A tyrosine set between a leucine-rich patch and a run of arginines and lysines is the most distinctive residue of this helical site. The target is a bacterial uL29, a protein of the large ribosomal subunit, and the binder is an antibody Fv.

Target sequence: MKIKEQLQEFKQKAEKELLESLNQSYEELRRLRFQVRLGELKDVSVIKKQKRRIALILTVLREKINIQEAGGKDEKKTSR

Starting design: VH: EVQLQESGPSLVKPSQTLSLTCSVTGDSITDDQWSWIRKFPGNKLEYMGYIYDGGFTLYHPSLKSRISITRDTSKNQYYLQLNSVTTEDTATYYCASGPFEVWGAGTTVTVSS VL: DIVLTQSPATLSVTPGDSVSLSCRASQSVSNYLHWYQQKSHESPRLLIKYASERASGIPSRFSGSGSGTDFTLSINSVETEDFGMYFCQQDYGGLSTFGGGTKLEIK

Predicted complex (target, then binder):
Amino acid sequence: MKIKEQLQEFKQKAEKELLESLNQSYEELRRLRFQVRLGELKDVSVIKKQKRRIALILTVLREKINIQEAGGKDEKKTSR
Amino acid sequence: EVQLQESGPSLVKPSQTLSLTCSVTGDSITDDQWSWIRKFPGNKLEYMGYIYDGGFTLYHPSLKSRISITRDTSKNQYYLQLNSVTTEDTATYYCASGPFEVWGAGTTVTVSS
Amino acid sequence: DIVLTQSPATLSVTPGDSVSLSCRASQSVSNYLHWYQQKSHESPRLLIKYASERASGIPSRFSGSGSGTDFTLSINSVETEDFGMYFCQQDYGGLSTFGGGTKLEIK
Repeated sequence: MKIKEQLQEFKQKAEKELLESLNQSYEELRRLRFQVRLGELKDVSVIKKQKRRIALILTVLREKINIQEAGGKDEKKTSR
Repeated sequence: EVQLQESGPSLVKPSQTLSLTCSVTGDSITDDQWSWIRKFPGNKLEYMGYIYDGGFTLYHPSLKSRISITRDTSKNQYYLQLNSVTTEDTATYYCASGPFEVWGAGTTVTVSS
Repeated sequence: DIVLTQSPATLSVTPGDSVSLSCRASQSVSNYLHWYQQKSHESPRLLIKYASERASGIPSRFSGSGSGTDFTLSINSVETEDFGMYFCQQDYGGLSTFGGGTKLEIK
């Protein structure tokens, strides 16, 4: 899947869904990195793909929070 | 094997800033999420906040005005700063990798005159 | 905030008893509910993740069940090493919260 298409998918998700995806993506990255250390992972390109997935999620989250802060009222939050 | 250890003062006066360091060994702090949690004297646990790759942070709403979590990847450390403390901030402070995997041993901080 | 209510607050049992600890969420957390054990002077220890998956190295006498708002941690045949505090924790879509805990103590 192209980076542009993946970014658009994440932009359609609610903040809670993105945070769930982020947590699971970090858990998967930890698992893959452990497999590399044990010599059990043959295709290390999955590590790079997982890191890119995390970076895209974080980019979208930063954008959503910035928009909320710019348009927010007394109830807005500065980070999430 | 990932290990986390908290360090900092055990006594802080009211209105001062509490500063703690989490030192991480056995893995790099890049490519993971890191948290600060505290346990109050009544055994109540509270997540204070998270720091993610790229320095993105999420804080507990009640702490947002006075908390800061930062990191220094060259030292493999991340930090808690809690401004304007009161006796209500007396707790054991833990750092942890991810939301639930590896915890430090904890450091007890008392806020008292 | 999602509030997690644990019951009972204290559970007094004899070794060999089987027990169930309850955690109820104020709104659905799907299966993003985790259980921790904390003994005196120790850091919390992850027991169950995602409602029902035992963490690495956790004895099979520990099991978890539930989804949505009602969750249960079960300990089959309590051993003396099991006494301590038990916390549930939700990680559904953002800021994590913990329940108030259940103290498991010897009768």

All structures and outcomes here reflect a prediction model's reading of the interface, and none was measured in a lab. Numbering is sequential along each chain. Binder residues are marked heavy or light, and the template is the best design so far.

## Step 1: Heavy D32I with light Y50L/Y92M/G93F

Heavy D32 in CDR-H1 forms a salt bridge with target R30. Light Y50 hydrogen-bonds to target E27, light Y92 rests against target E20, and light G93 only grazes the surface.

The modelled interaction gets much weaker, with no reliable pose. Trading polar contacts for hydrophobic groups probably suits this charged surface poorly, but the four mutations cannot be separated.

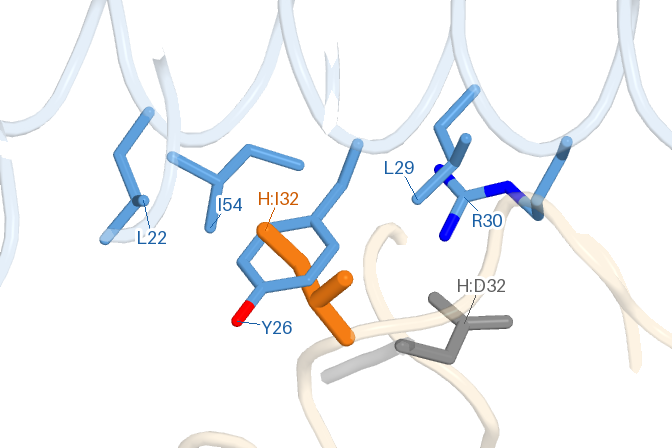
Heavy D32I overlaid on the template pose near target Y26, L29 and R30, with the old side chain gray, the new one orange and target residues blue. Dashes in these pictures mark polar contacts in a single prediction; the text counts only contacts that most of the models share.

## Step 2: Heavy D31Q/G54Y

Heavy D31 sits loosely beside target R33 and K51, while heavy G54 in CDR-H2 just brushes target R62.

Predicted binding is greatly improved, and this becomes the template. Heavy Q31 hydrogen-bonds to target R33 and K51, and heavy Y54 lies against target A55 and L58. Covering hydrophobic surface with a ring is a plausible gain, though either mutation could be responsible.

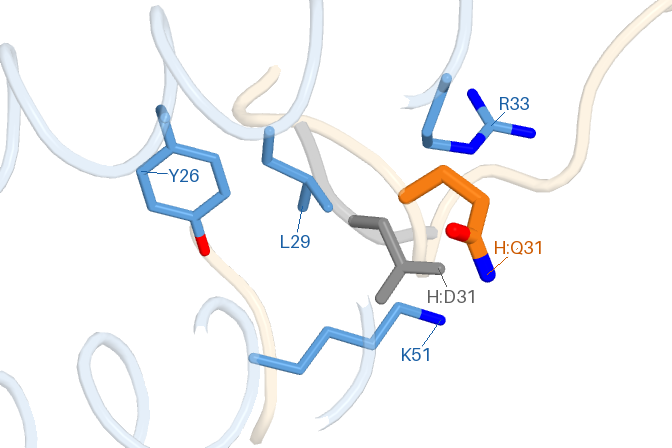
Heavy D31Q with target Y26, L29, R33 and K51.

## Step 3: Heavy Y52I/D53S/F56Y with light Y50L

Heavy Y52 and F56 cover the hydrophobic patch around target L58, and heavy D53 makes a backbone hydrogen bond with target Y26. Light Y50 faces target E27.

The variant ranks far lower and cannot be placed with confidence. Reshaping so much of CDR-H2 may spoil its fit, although the light mutation could also contribute.

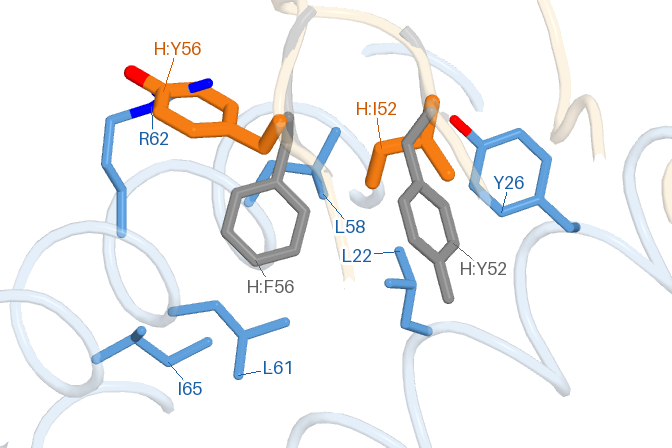
Heavy F56Y and Y52I overlaid on the template pose, with target L22, Y26, L58 and R62.

## Step 4: Light Y50F

Light Y50 in CDR-L2 both leans on target E27 and hydrogen-bonds to it. The mutation removes only its hydroxyl.

Predicted binding is essentially unchanged, so the template stays. The ring still meets target E27, suggesting that the hydrogen bond is dispensable. Elsewhere, heavy D53 gains a hydrogen bond to target Y26 and heavy Q31 loses one to target R33.

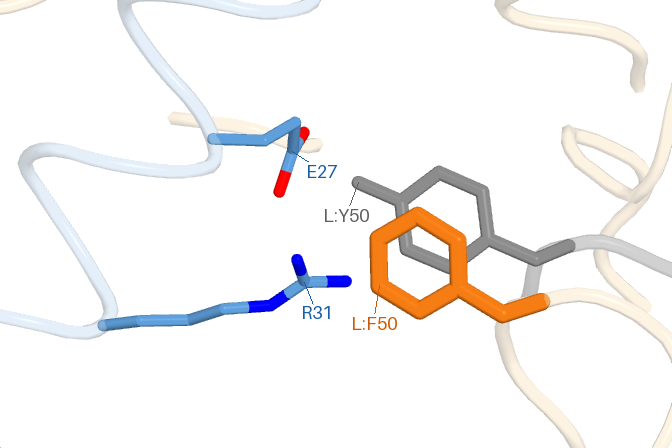
Light Y50F with target E27 and R31.

## Step 5: Heavy D32E with light G94L

Heavy D32 pairs with target R30, and light G94 in CDR-L3 lies faintly against target L19 and N23.

The calculation strongly disfavors the pair. The antibody adopts a different pose, with heavy E32 bridging to target R33 and light L94 touching target L61. Either the longer acid or the added bulk may be incompatible with the earlier fit.

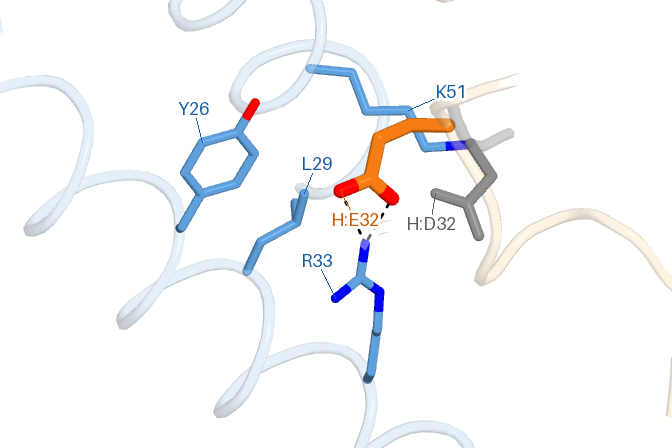
Heavy D32E with target Y26, R33 and K51, the old binder overlaid on the variant's pose.

## Step 6: Heavy Q33E with light Y50W

Heavy Q33 makes only glancing contact with target N23, Y26 and R30. Light Y50 sits on target E27.

Together these are expected to hurt badly, and no dependable pose emerges. Tryptophan may be too large, or a second acid beside heavy D32 may be unfavorable.

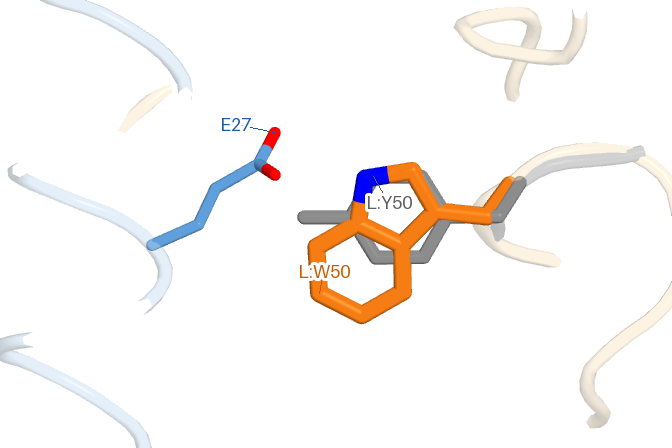
Light Y50W overlaid on the template pose beside target E27.

## Step 7: Heavy G55Y with light Y32A

Heavy G55 has no lasting contact with the target, while light Y32 in CDR-L1 rests on target Q24.

Predicted binding is sharply reduced, and the pose becomes uncertain. Alanine gives up a packing ring, and tyrosine may crowd CDR-H2. Either could account for the drop.

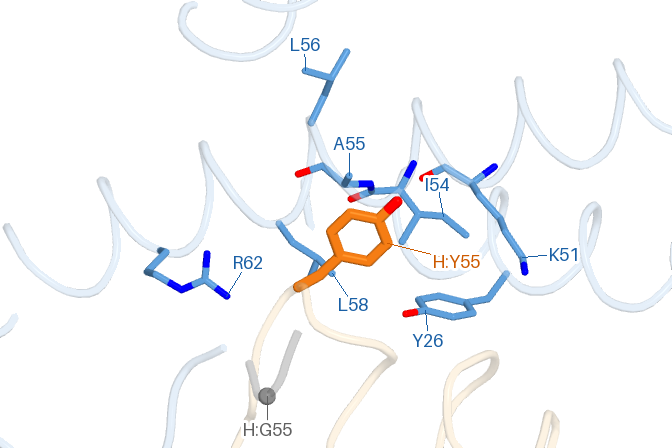
Heavy G55Y overlaid on the template pose near target I54, A55, L58 and R62.

## Step 8: Heavy Q31D/Q33R/P99G with light Y50F

Heavy Q31 hydrogen-bonds to target R33 and K51. Heavy Q33 and P99, the latter in CDR-H3, both skim target R30, and light Y50 contacts target E27.

The modelled interaction gets stronger, and all four mutations enter the template. The restored heavy D31 forms a salt bridge with target K51. Heavy R33 hydrogen-bonds to target N23, despite lying near the like charge of target R30. Heavy G99 remains marginal, and light F50 keeps the packing. Since light Y50F was neutral alone, the gain probably comes from the heavy mutations.

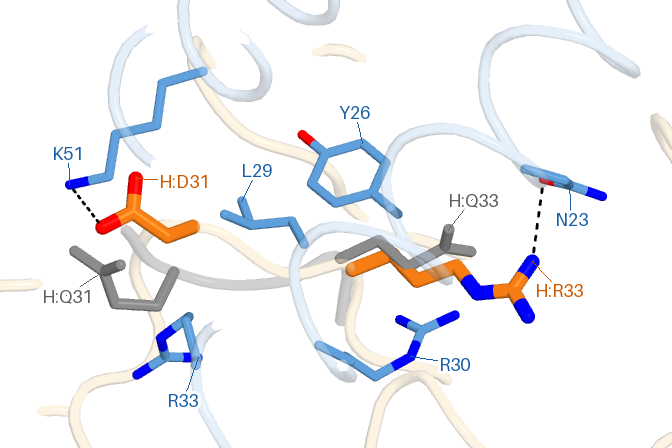
Heavy Q31D and Q33R with target N23, Y26, R30, R33 and K51.

## Step 9: Light R54S

Light R54 in CDR-L2 makes no consistent contact with the target.

The variant ranks about level with the template and is not kept. Serine makes no steady contact either, as expected outside the interface.

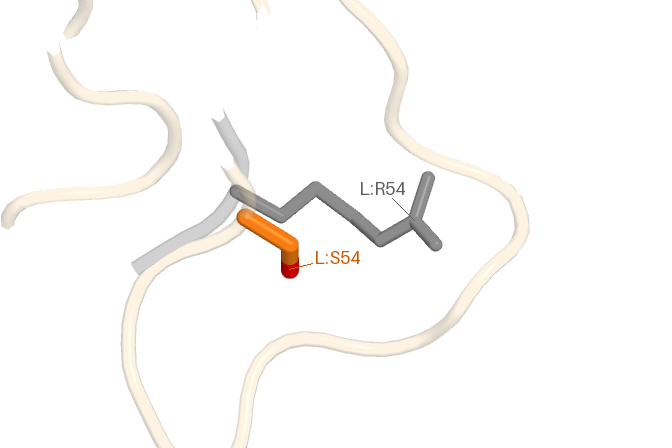
Light R54S, with no target residue close enough to draw.

## Step 10: Heavy D32I

Heavy D32 still packs against target R30 and forms a salt bridge with it.

This single mutation is heavily disfavored by the calculation, leaving no trustworthy pose. Isoleucine is branched and uncharged, so it cannot pair with arginine, which may also explain step 1. The glutamate in step 5 kept the charge yet fared poorly, hinting that length matters too, though it came with another mutation.

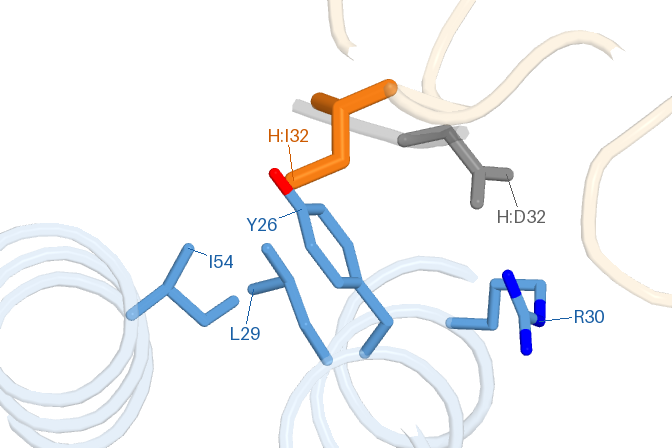
Heavy D32I overlaid on the template pose, with target Y26, L29, R30 and I54.

## Step 11: Light Y32F

Light Y32 lies against target Q24.

Removing its hydroxyl is expected to make little difference, and the template stands. Phenylalanine keeps the contact, so the ring seems sufficient. Heavy L58 loses touch with target L19 at no evident cost.

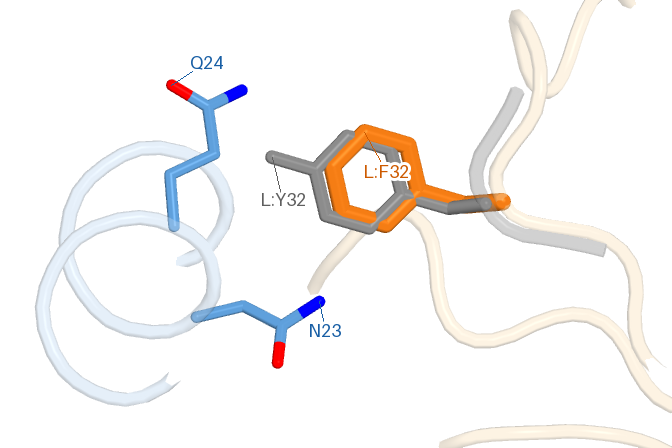
Light Y32F with target N23 and Q24.

## Step 12: Heavy R33F/Y54W with light D91S/G93T

Heavy R33 and light D91 both hydrogen-bond to target N23, the latter through a backbone interaction. Heavy Y54 covers target A55 and L58, and light G93 grazes target L19, E20 and N23.

This combination ranks much lower. The pose changes, taking heavy F33 to target L29, R30 and R33, heavy W54 to target Y26 and I54, and light S91 to target F34. These contacts apparently cannot replace the earlier arrangement, but no single cause is isolated.

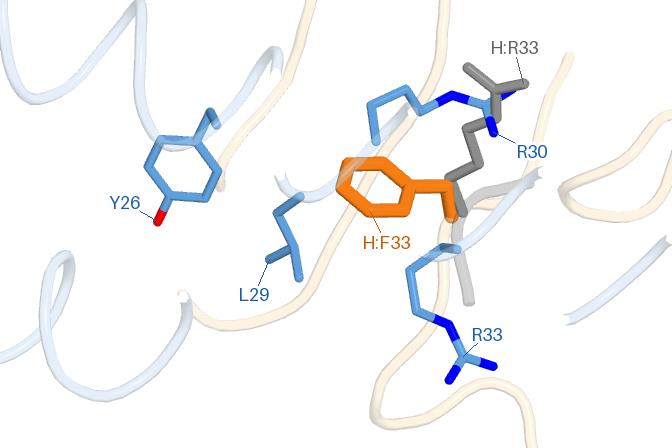
Heavy R33F with target Y26, L29, R30 and R33, the old binder overlaid on the variant's pose.

## Step 13: Heavy F56L

Heavy F56 nestles against target L58, L61 and I65.

The modelled interaction is about as strong as before, and phenylalanine stays. Leucine touches target L58 and R62, while heavy Y52 regains contact with target L58. A smaller hydrophobic side chain seems adequate, perhaps because its neighbor shares the patch.

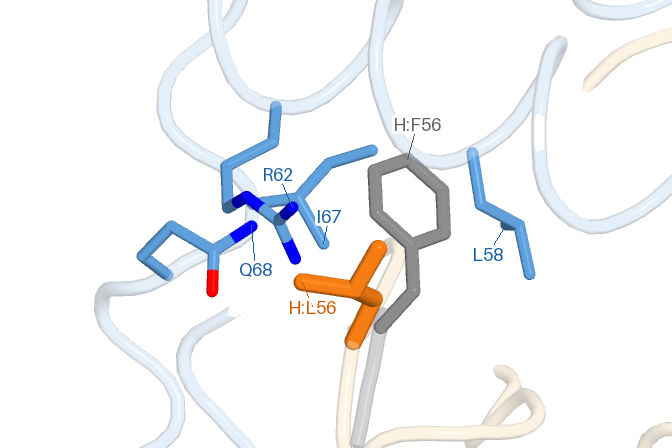
Heavy F56L near target L58 and R62, the old binder overlaid on the variant's pose.

## Step 14: Heavy D27G/Y54V

Heavy D27 forms a salt bridge with target R33. Heavy Y54 lies over target A55 and L58 and has a backbone hydrogen bond with target R62.

Predicted binding is reduced. Glycine has no steady contact and valine touches only target R62, although heavy D31 gains a backbone hydrogen bond with target R33. The lost charge pair, the lost hydrophobic cover or both are likely responsible.

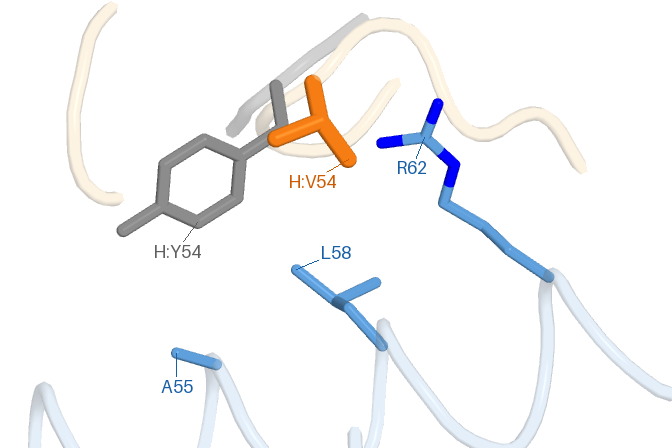
Heavy Y54V with target A55, L58 and R62.

## Step 15: Heavy D53W

Heavy D53 sits against target Y26 and hydrogen-bonds to it.

The substitution is expected to hurt. Tryptophan reaches target L29, K51 and I54, and heavy Y52 gains packing. However, the hydrogen bonds from heavy position 53 disappear, heavy D31 and D32 lose packing, and heavy R33 loses its bond to target N23. The bulky ring probably disturbs more than it adds.

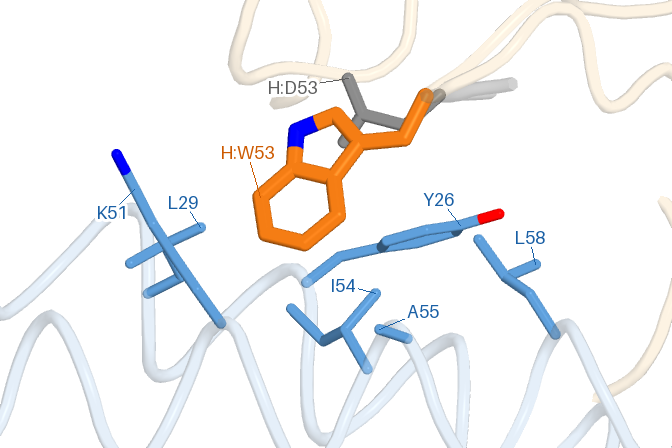
Heavy D53W with target Y26, L29, K51 and I54.

## Step 16: Heavy G55N

Heavy G55 now makes only slight contact with target R62.

Asparagine is favored by the calculation and joins the template, although it has no steady target contact. Around it, heavy Y50 gains a hydrogen bond to target Y26, heavy R33 settles against that same ring, and heavy D31 packs against target R33. Some contacts with target L22, N23 and R30 are lost. The contacts do not clearly explain the gain, which may come from a change in loop shape.

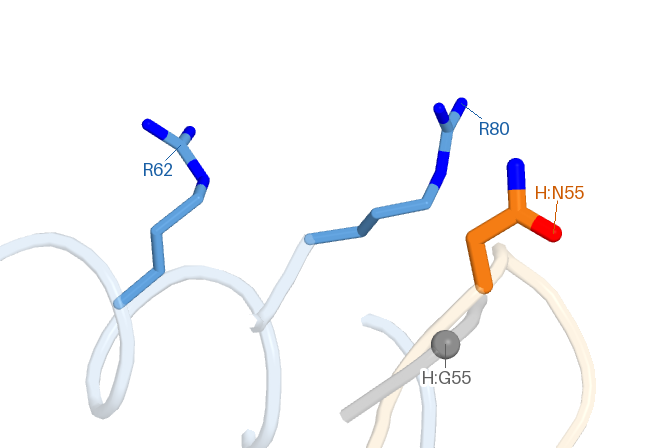
Heavy G55N with target R62 and R80.

## What the predictions favor

The best design overall carries heavy Q33R/G54Y/G55N/P99G and light Y50F. It ranks far higher than the start and has a confidently predicted interface.

Final design: VH: EVQLQESGPSLVKPSQTLSLTCSVTGDSITDDRWSWIRKFPGNKLEYMGYIYDYNFTLYHPSLKSRISITRDTSKNQYYLQLNSVTTEDTATYYCASGGFEVWGAGTTVTVSS VL: DIVLTQSPATLSVTPGDSVSLSCRASQSVSNYLHWYQQKSHESPRLLIKFASERASGIPSRFSGSGSGTDFTLSINSVETEDFGMYFCQQDYGGLSTFGGGTKLEIK

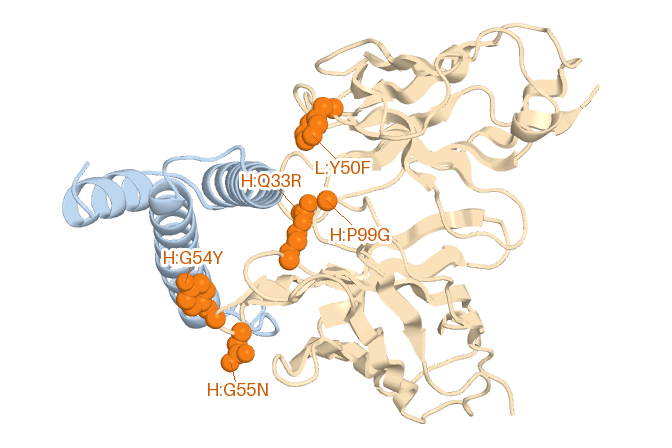
The final complex, with the target pale blue, the binder pale orange and side chains that differ from the start as orange spheres.

The predictions favor aspartates facing the target's basic residues: heavy D32 at R30, heavy D27 at R33 and R37, and heavy D31 at K51. Heavy D32 has the clearest support from a single mutation.

Target Y26 is surrounded by heavy R33, Y50 and Y52. The neighboring patch of target L22, I54, A55 and L58 takes hydrophobic cover from heavy Y52, Y54 and F56, with leucine also tolerated at heavy 56. Small polar residues are preferred between these rings, namely aspartate at heavy 53 and asparagine at heavy 55.

Light 32 and 50 place rings against target Q24 and E27, and neither needs its hydroxyl. Light Y92 meets target E20, while light D91 and G94 make backbone hydrogen bonds with target N23.

The calculations argue against isoleucine at heavy 32 and tryptophan at heavy 53. Less certainly, because these came in combinations, they also discourage removing the light-chain rings, dropping heavy D27, shrinking heavy Y54 or adding bulk at the CDR-L3 glycines.